The target is a putative pre-16S rRNA nuclease from Synergistales.

Target sequence: MKRIIALDLGTVRIGVAVTDPLGTFAQGIECWDAASGWMGKLGELMAQYGTDRLLLGLPRKEDGTEGEMAAKVRETAGRIAKRYPQVQIRFWDERYTSRVAQSAMIEGDLSRRKRKGKVDQIAASLILQNFIDAGGAEGFR

Starting minibinder sequence: QLSPEESLRLAKELFLARYNLYGPEGLEDDSPLIELLKRAGSPEVEAEYRSWRDAFKAYARSQ

Predicted complex (target, then binder):
Amino acid sequence: MKRIIALDLGTVRIGVAVTDPLGTFAQGIECWDAASGWMGKLGELMAQYGTDRLLLGLPRKEDGTEGEMAAKVRETAGRIAKRYPQVQIRFWDERYTSRVAQSAMIEGDLSRRKRKGKVDQIAASLILQNFIDAGGAEGFR
Amino acid sequence: QLSPEESLRLAKELFLARYNLYGPEGLEDDSPLIELLKRAGSPEVEAEYRSWRDAFKAYARSQ
Repeated sequence: MKRIIALDLGTVRIGVAVTDPLGTFAQGIECWDAASGWMGKLGELMAQYGTDRLLLGLPRKEDGTEGEMAAKVRETAGRIAKRYPQVQIRFWDERYTSRVAQSAMIEGDLSRRKRKGKVDQIAASLILQNFIDAGGAEGFR
Repeated sequence: QLSPEESLRLAKELFLARYNLYGPEGLEDDSPLIELLKRAGSPEVEAEYRSWRDAFKAYARSQ
């Protein structure tokens, strides 16, 4: 079975999640610096999990329309597709996921340094879990 | 007041957040999530959450 890798493309950090081999659960696994060579890390991760299935969080505005942040996500998707022509890219609306992640951080460890990257990993995992629960995996070839 | 389906989604989201924050130890007591689901009034949704949670825990232990 091909896994699905999800990216939460932030301006500073990129949260990364992956499905289990059966496509039932999402797990946050990494957080990348957006200014780093993360495109190479994405290729390594796809090779590690033997997959070309990529889910990108799409930050829509509260009224459901796409703004500049969504345009940046789509532009980045184009760069990924150019670098990795075999990749299959799907998008998922990520409204409300940051609020749940923030609530969990408040409930837990209050240290801001210990939270670096965890909010992003949580957000990526929630995007991916909601996508697979909605049957989104069937949209991949 | 959340629908049963909304309660299930939220319970899964909170479960995943706790796992990412605390690792396996964060999975030992999910009583607040069970209470959230019971307030929705759907035994089917609570059973679905428990089945999903137990499968997640079994998979996580095998890693």

Nothing here is measured in a laboratory: structures and outcomes alike are computed predictions.

What does E13→V + L16→N, in the binder's first helix, do to the starting design? It is predicted to impair binding. Originally, binder E13 hydrogen-bonds to target N130, and both replaced residues lie against target L126. The variant cannot be placed reliably, so the loss of that bond and of nonpolar cover is only a plausible cause.

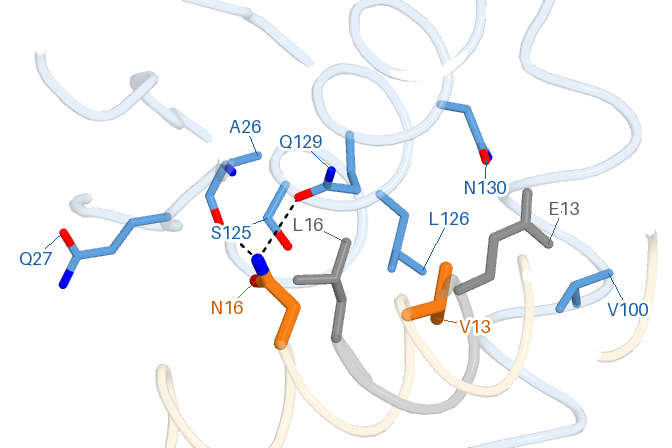
E13→V + L16→N near target L126, Q129 and N130, with old side chains gray, new ones orange and target residues blue. Each close-up shows one of several predicted models, with close polar atoms joined by dashes; the text counts only contacts that most of the models share.

How does F56→L + Y59→H in helix 4 fare? It ranks worse, so the start remains the baseline. Both original rings rest on target F25, and binder Y59 also meets target D20 and P21. Smaller side chains may cover this patch poorly, though their contacts are uncertain.

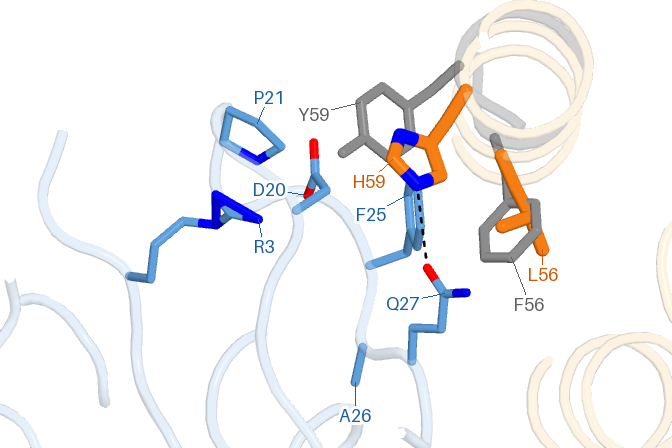
F56→L + Y59→H near target D20, P21 and F25.

What follows from L10→E + E13→P in helix 1? A predicted loss, with no dependable bound structure. Binder L10 only grazes target V100, whereas E13 sits in the interface. Proline cannot reproduce its hydrogen bond and may distort the helix.

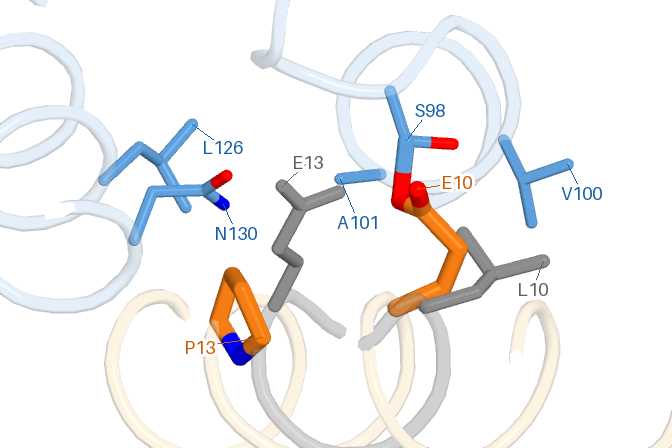
L10→E + E13→P near target V100, L126 and N130.

What about N20→I + F56→Y, in helices 1 and 4? This round gives a large predicted gain and sets a new baseline. Binder I20 keeps the backbone hydrogen bond to target K118 and extends its packing from target I122 to K118 and Q121. Binder Y56 stays on target F25 and, along with binder Y59, now reaches target Q27. Broader packing probably helps, but the credit cannot be divided between the substitutions.

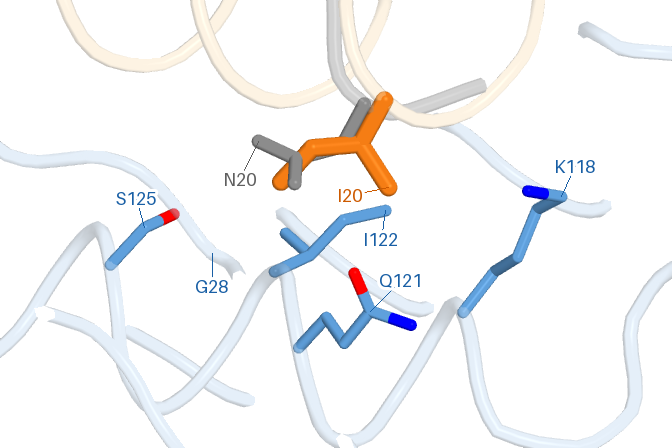
N20→I near target K118, Q121 and I122.

How does E13→K + L21→V in helix 1 compare with this baseline? It is expected to be a much weaker binder. Binder L21 nestles among target A104, M105, L110, K118 and I122, which valine may be too short to span, while lysine reverses the charge at position 13. Without a trustworthy pose, either could be responsible.

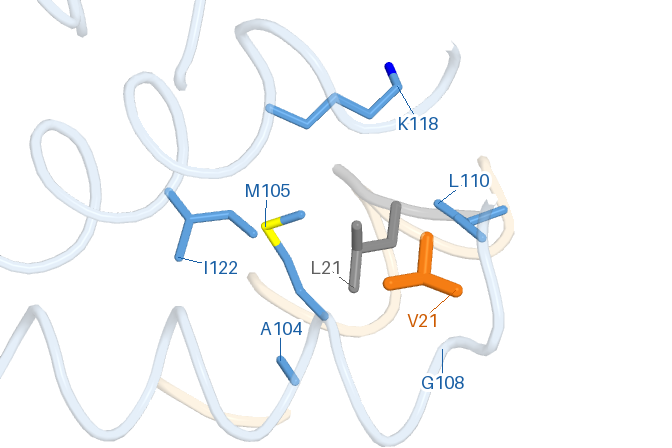
L21→V, laid onto the earlier design's pose, near target M105, L110 and I122.

What happens with A17→V + E48→K, in helices 1 and 4? The pair ranks worse and is dropped. Binder V17 keeps target I122 and gains A104 and M105, just as binder L21 loses those two. Binder E13 gains hydrogen bonding to target S98, and position 48 makes no lasting contact either way. These contacts do not explain the loss.

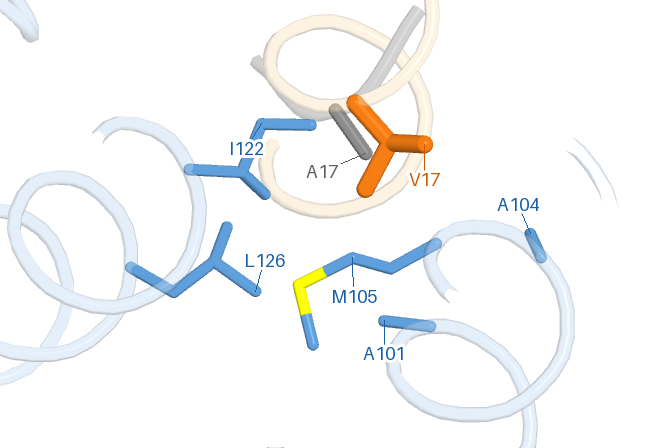
A17→V near target A104, M105 and I122.

And L16→I + A17→V, both in helix 1? This is predicted to improve binding and becomes the baseline. Binder I16 touches target L126 and Q129, as leucine does. The previous round's shifts recur: V17 takes over target A104 and M105, while E13 bonds to target S98 and cedes target V100 to binder L10. The differing outcomes therefore point to valine's partner substitution; perhaps isoleucine's shape fits better beside it.

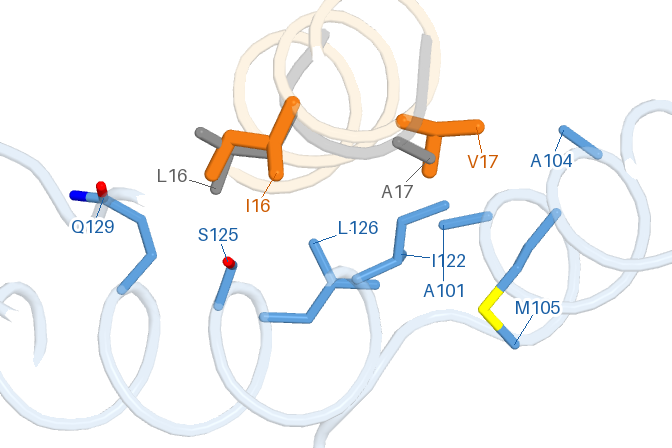
L16→I + A17→V near target A104, M105, L126 and Q129.

What is the effect of S7→A + E48→K, in helices 1 and 4? Predicted binding is essentially unchanged, and neither is kept. Neither position engages the target steadily, before or after, which probably explains the tolerance. It also makes K48 a doubtful explanation for the earlier loss alongside V17.

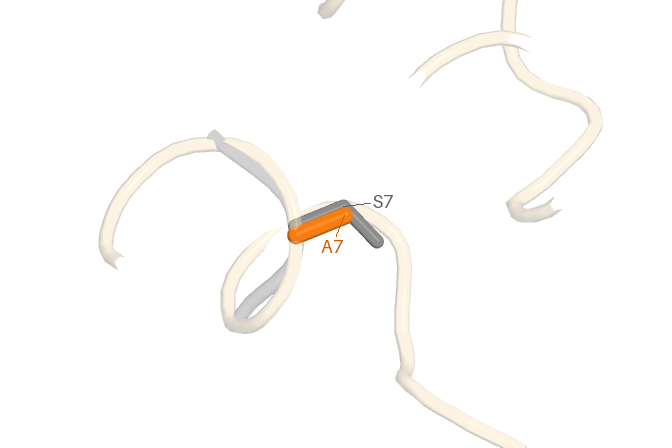
S7→A, with no target residue close enough to draw.

Where does L33→I + A55→G, in helices 3 and 4, rank? About level with the baseline, which stands. Binder position 33 has no persistent target contact, and position 55 merely brushes target F25 with either residue. Binder Y56 gains a hydrogen bond to the backbone of target A26, perhaps offsetting packing lost elsewhere.

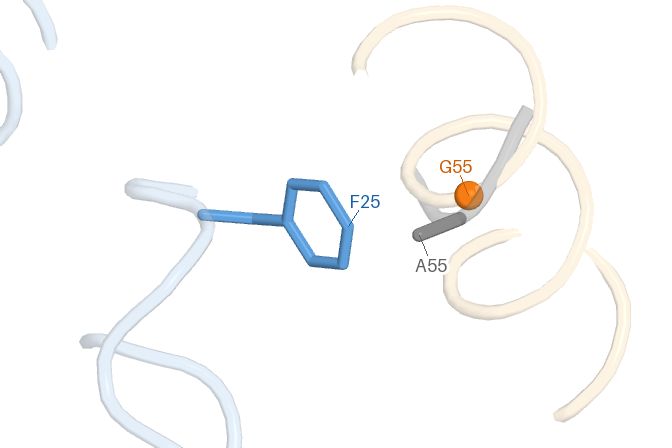
A55→G beside target F25.

What comes of L14→Y + Y59→H, in helices 1 and 4? A large predicted loss. Binder L14 rests on target A101, but the bulkier tyrosine only skims target A104 and E107, and neighbouring binder E13 loses its bond to the backbone of target S98. Histidine at 59 trades a hydrogen bond to target R3 for one to Q27. Either site could account for the drop.

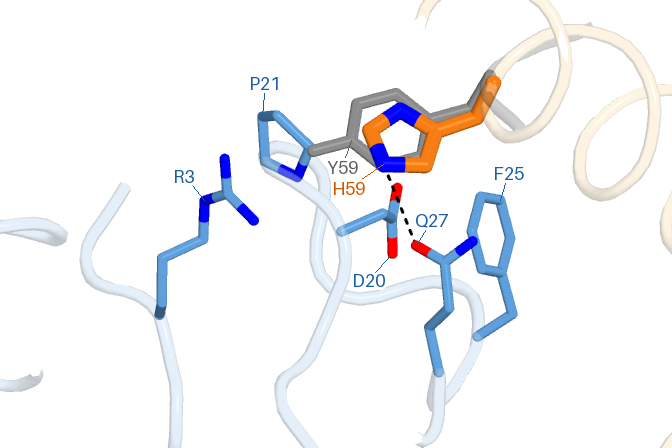
Y59→H near target R3, F25 and Q27.

How does the design respond to I16→Q + S31→T, in helices 1 and 3? It ranks far worse. Binder Q16 retains contact with target L126 and Q129 and adds hydrogen bonds to target Q129 and the A26 backbone. Position 31 has no stable contact, so glutamine is the likelier cause: its new bonds may not repay the cost of taking a polar amide out of water.

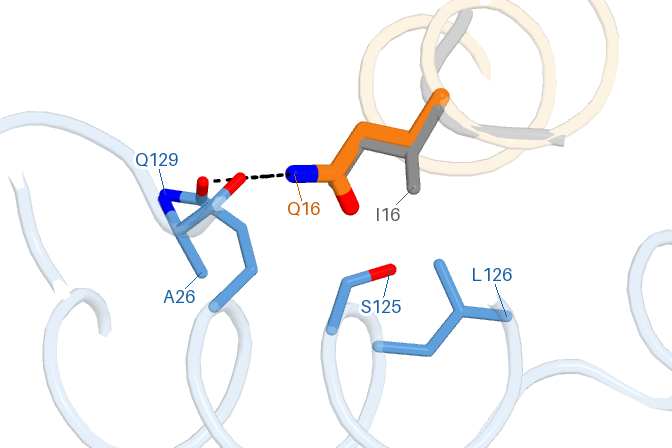
I16→Q near target A26, L126 and Q129.

What does E13→W + L21→A in helix 1 bring? Binding is predicted to be severely impaired. Tryptophan lies against target V100, L126 and N130 but forfeits glutamate's hydrogen bonds to S98 and N130. Alanine touches target L110 in place of G108 and I122. Binder R9, L10 and L14 also lose contacts, suggesting that the whole helix sits less well.

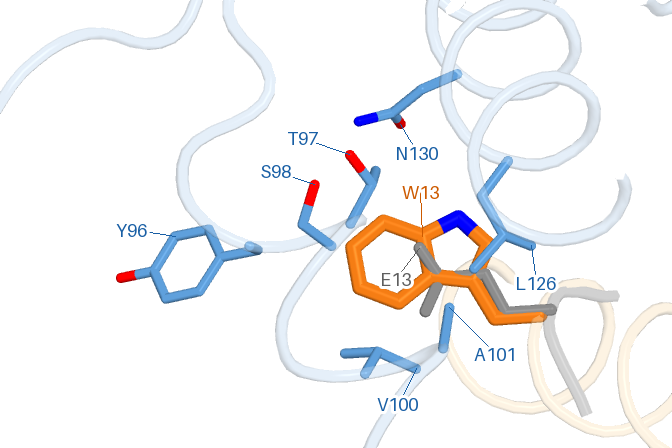
E13→W near target S98, V100, L126 and N130.

What about L21→I + Y59→Q, in helices 1 and 4? The variant is expected to be a far weaker binder. Glutamine keeps only target F25, giving up the bond to R3 and packing with D20, P21 and Q27. Isoleucine stays on target I122 but exchanges G108 for L110 and K118. The missing ring is a plausible cause, though branching at 21 may contribute.

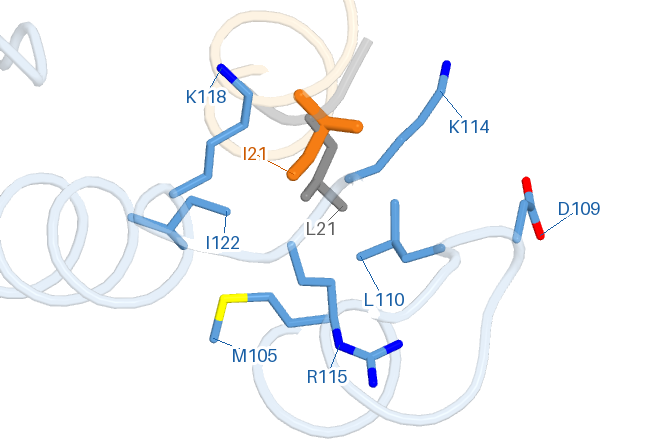
L21→I near target L110, K118 and I122.

How does E13→V + I16→L in helix 1 turn out? The predicted loss is large. Valine touches only target L126, and its side chain cannot hydrogen-bond. Leucine, the starting residue at 16, here reaches only target Q129. Losing glutamate's polar network probably matters, although this round does not isolate it.

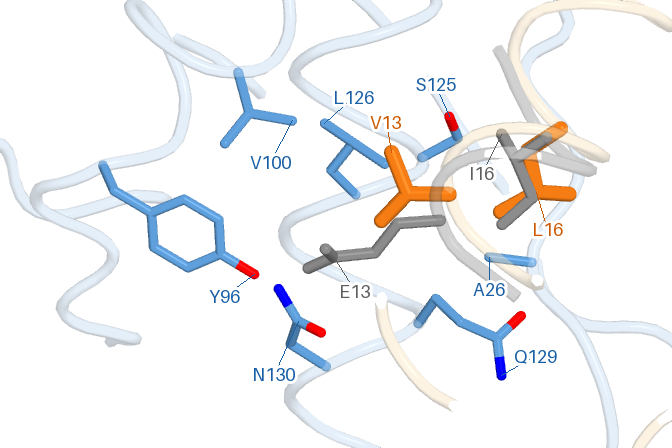
E13→V + I16→L near target L126, Q129 and N130.

What happens with Y56→W + Y59→W in helix 4? The design ranks worse. Binder W56 spreads from target F25 onto A26 and Q27, while binder W59 bonds to target Q27 but loses R3 and D20. The added surface at 56 apparently does not make up for the altered fit at 59.

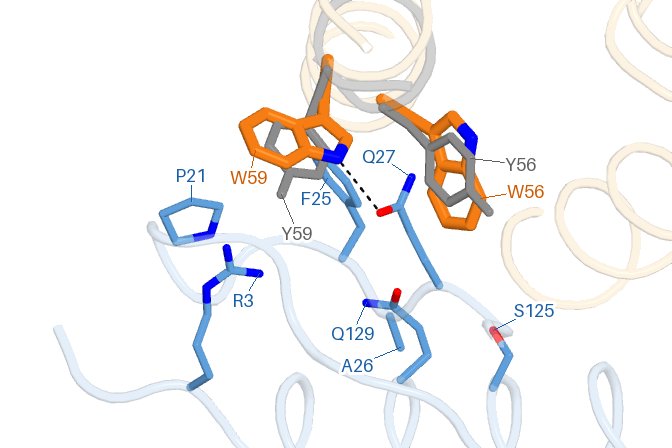
Y56→W + Y59→W near target R3, P21, F25 and Q27.

And R9→E + I20→V in helix 1? This is predicted to impair binding greatly. Binder R9 leans on target N130, which glutamate scarcely reaches. Valine, a carbon shorter than isoleucine, makes a backbone hydrogen bond to target K118 but loses Q121, and binder L14, V17 and L21 also shed contacts. Charge reversal, looser packing or both may be responsible.

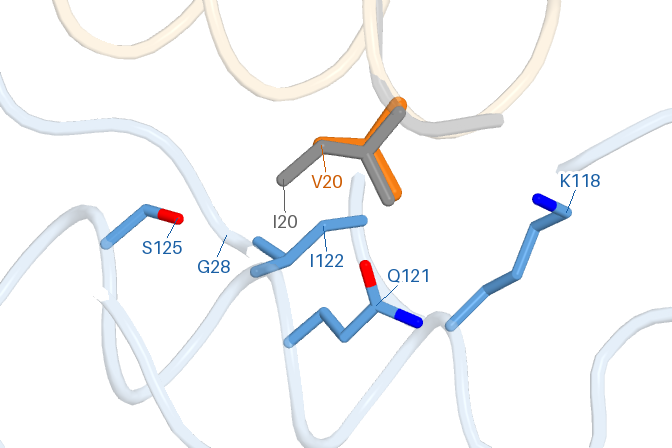
I20→V near target K118, Q121 and I122.

The best design overall carries L16→I + A17→V + N20→I + F56→Y. It ranks far better than the start, and its interface is predicted with confidence.

Final sequence: QLSPEESLRLAKELFIVRYILYGPEGLEDDSPLIELLKRAGSPEVEAEYRSWRDAYKAYARSQ

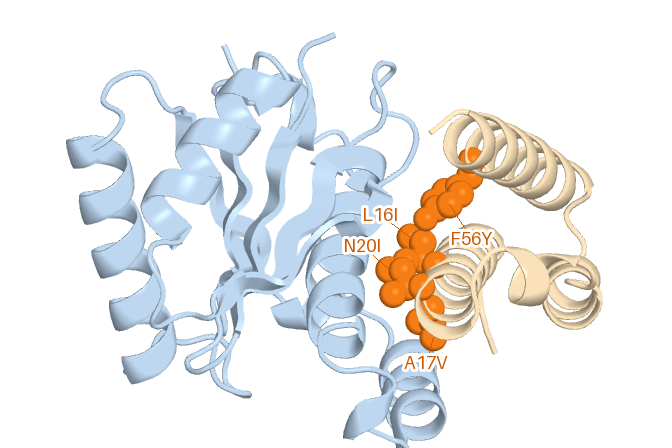
The final complex, with the target pale blue, the binder pale orange and side chains that differ from the start as orange spheres.

Against this target, the predictions favor a nonpolar face on binder helix 1: I16 on target L126 and Q129, V17 on target A104 and M105, and I20 and L21 around target I122, supported by L10 and L14 on target V100 and A101. Charged residues flank it. Binder E13 hydrogen-bonds to target S98 and N130, binder R9 meets target N130, and binder K12, never varied, forms a salt bridge with target D133. On helix 4 they favor aromatic W52, Y56 and Y59 around target F25, with tyrosine at 59 also bonding to target R3.

Because the substitutions come in pairs, each single-position preference is an inference. Still, the predictions argue against replacing binder E13 or Y59, placing a polar amide at 16, shortening 20, shrinking or reshaping L21, enlarging 14 or reversing the charge at 9. They show little to gain from changes away from the interface, and favor a close fit over extra bulk or extra hydrogen bonds alone.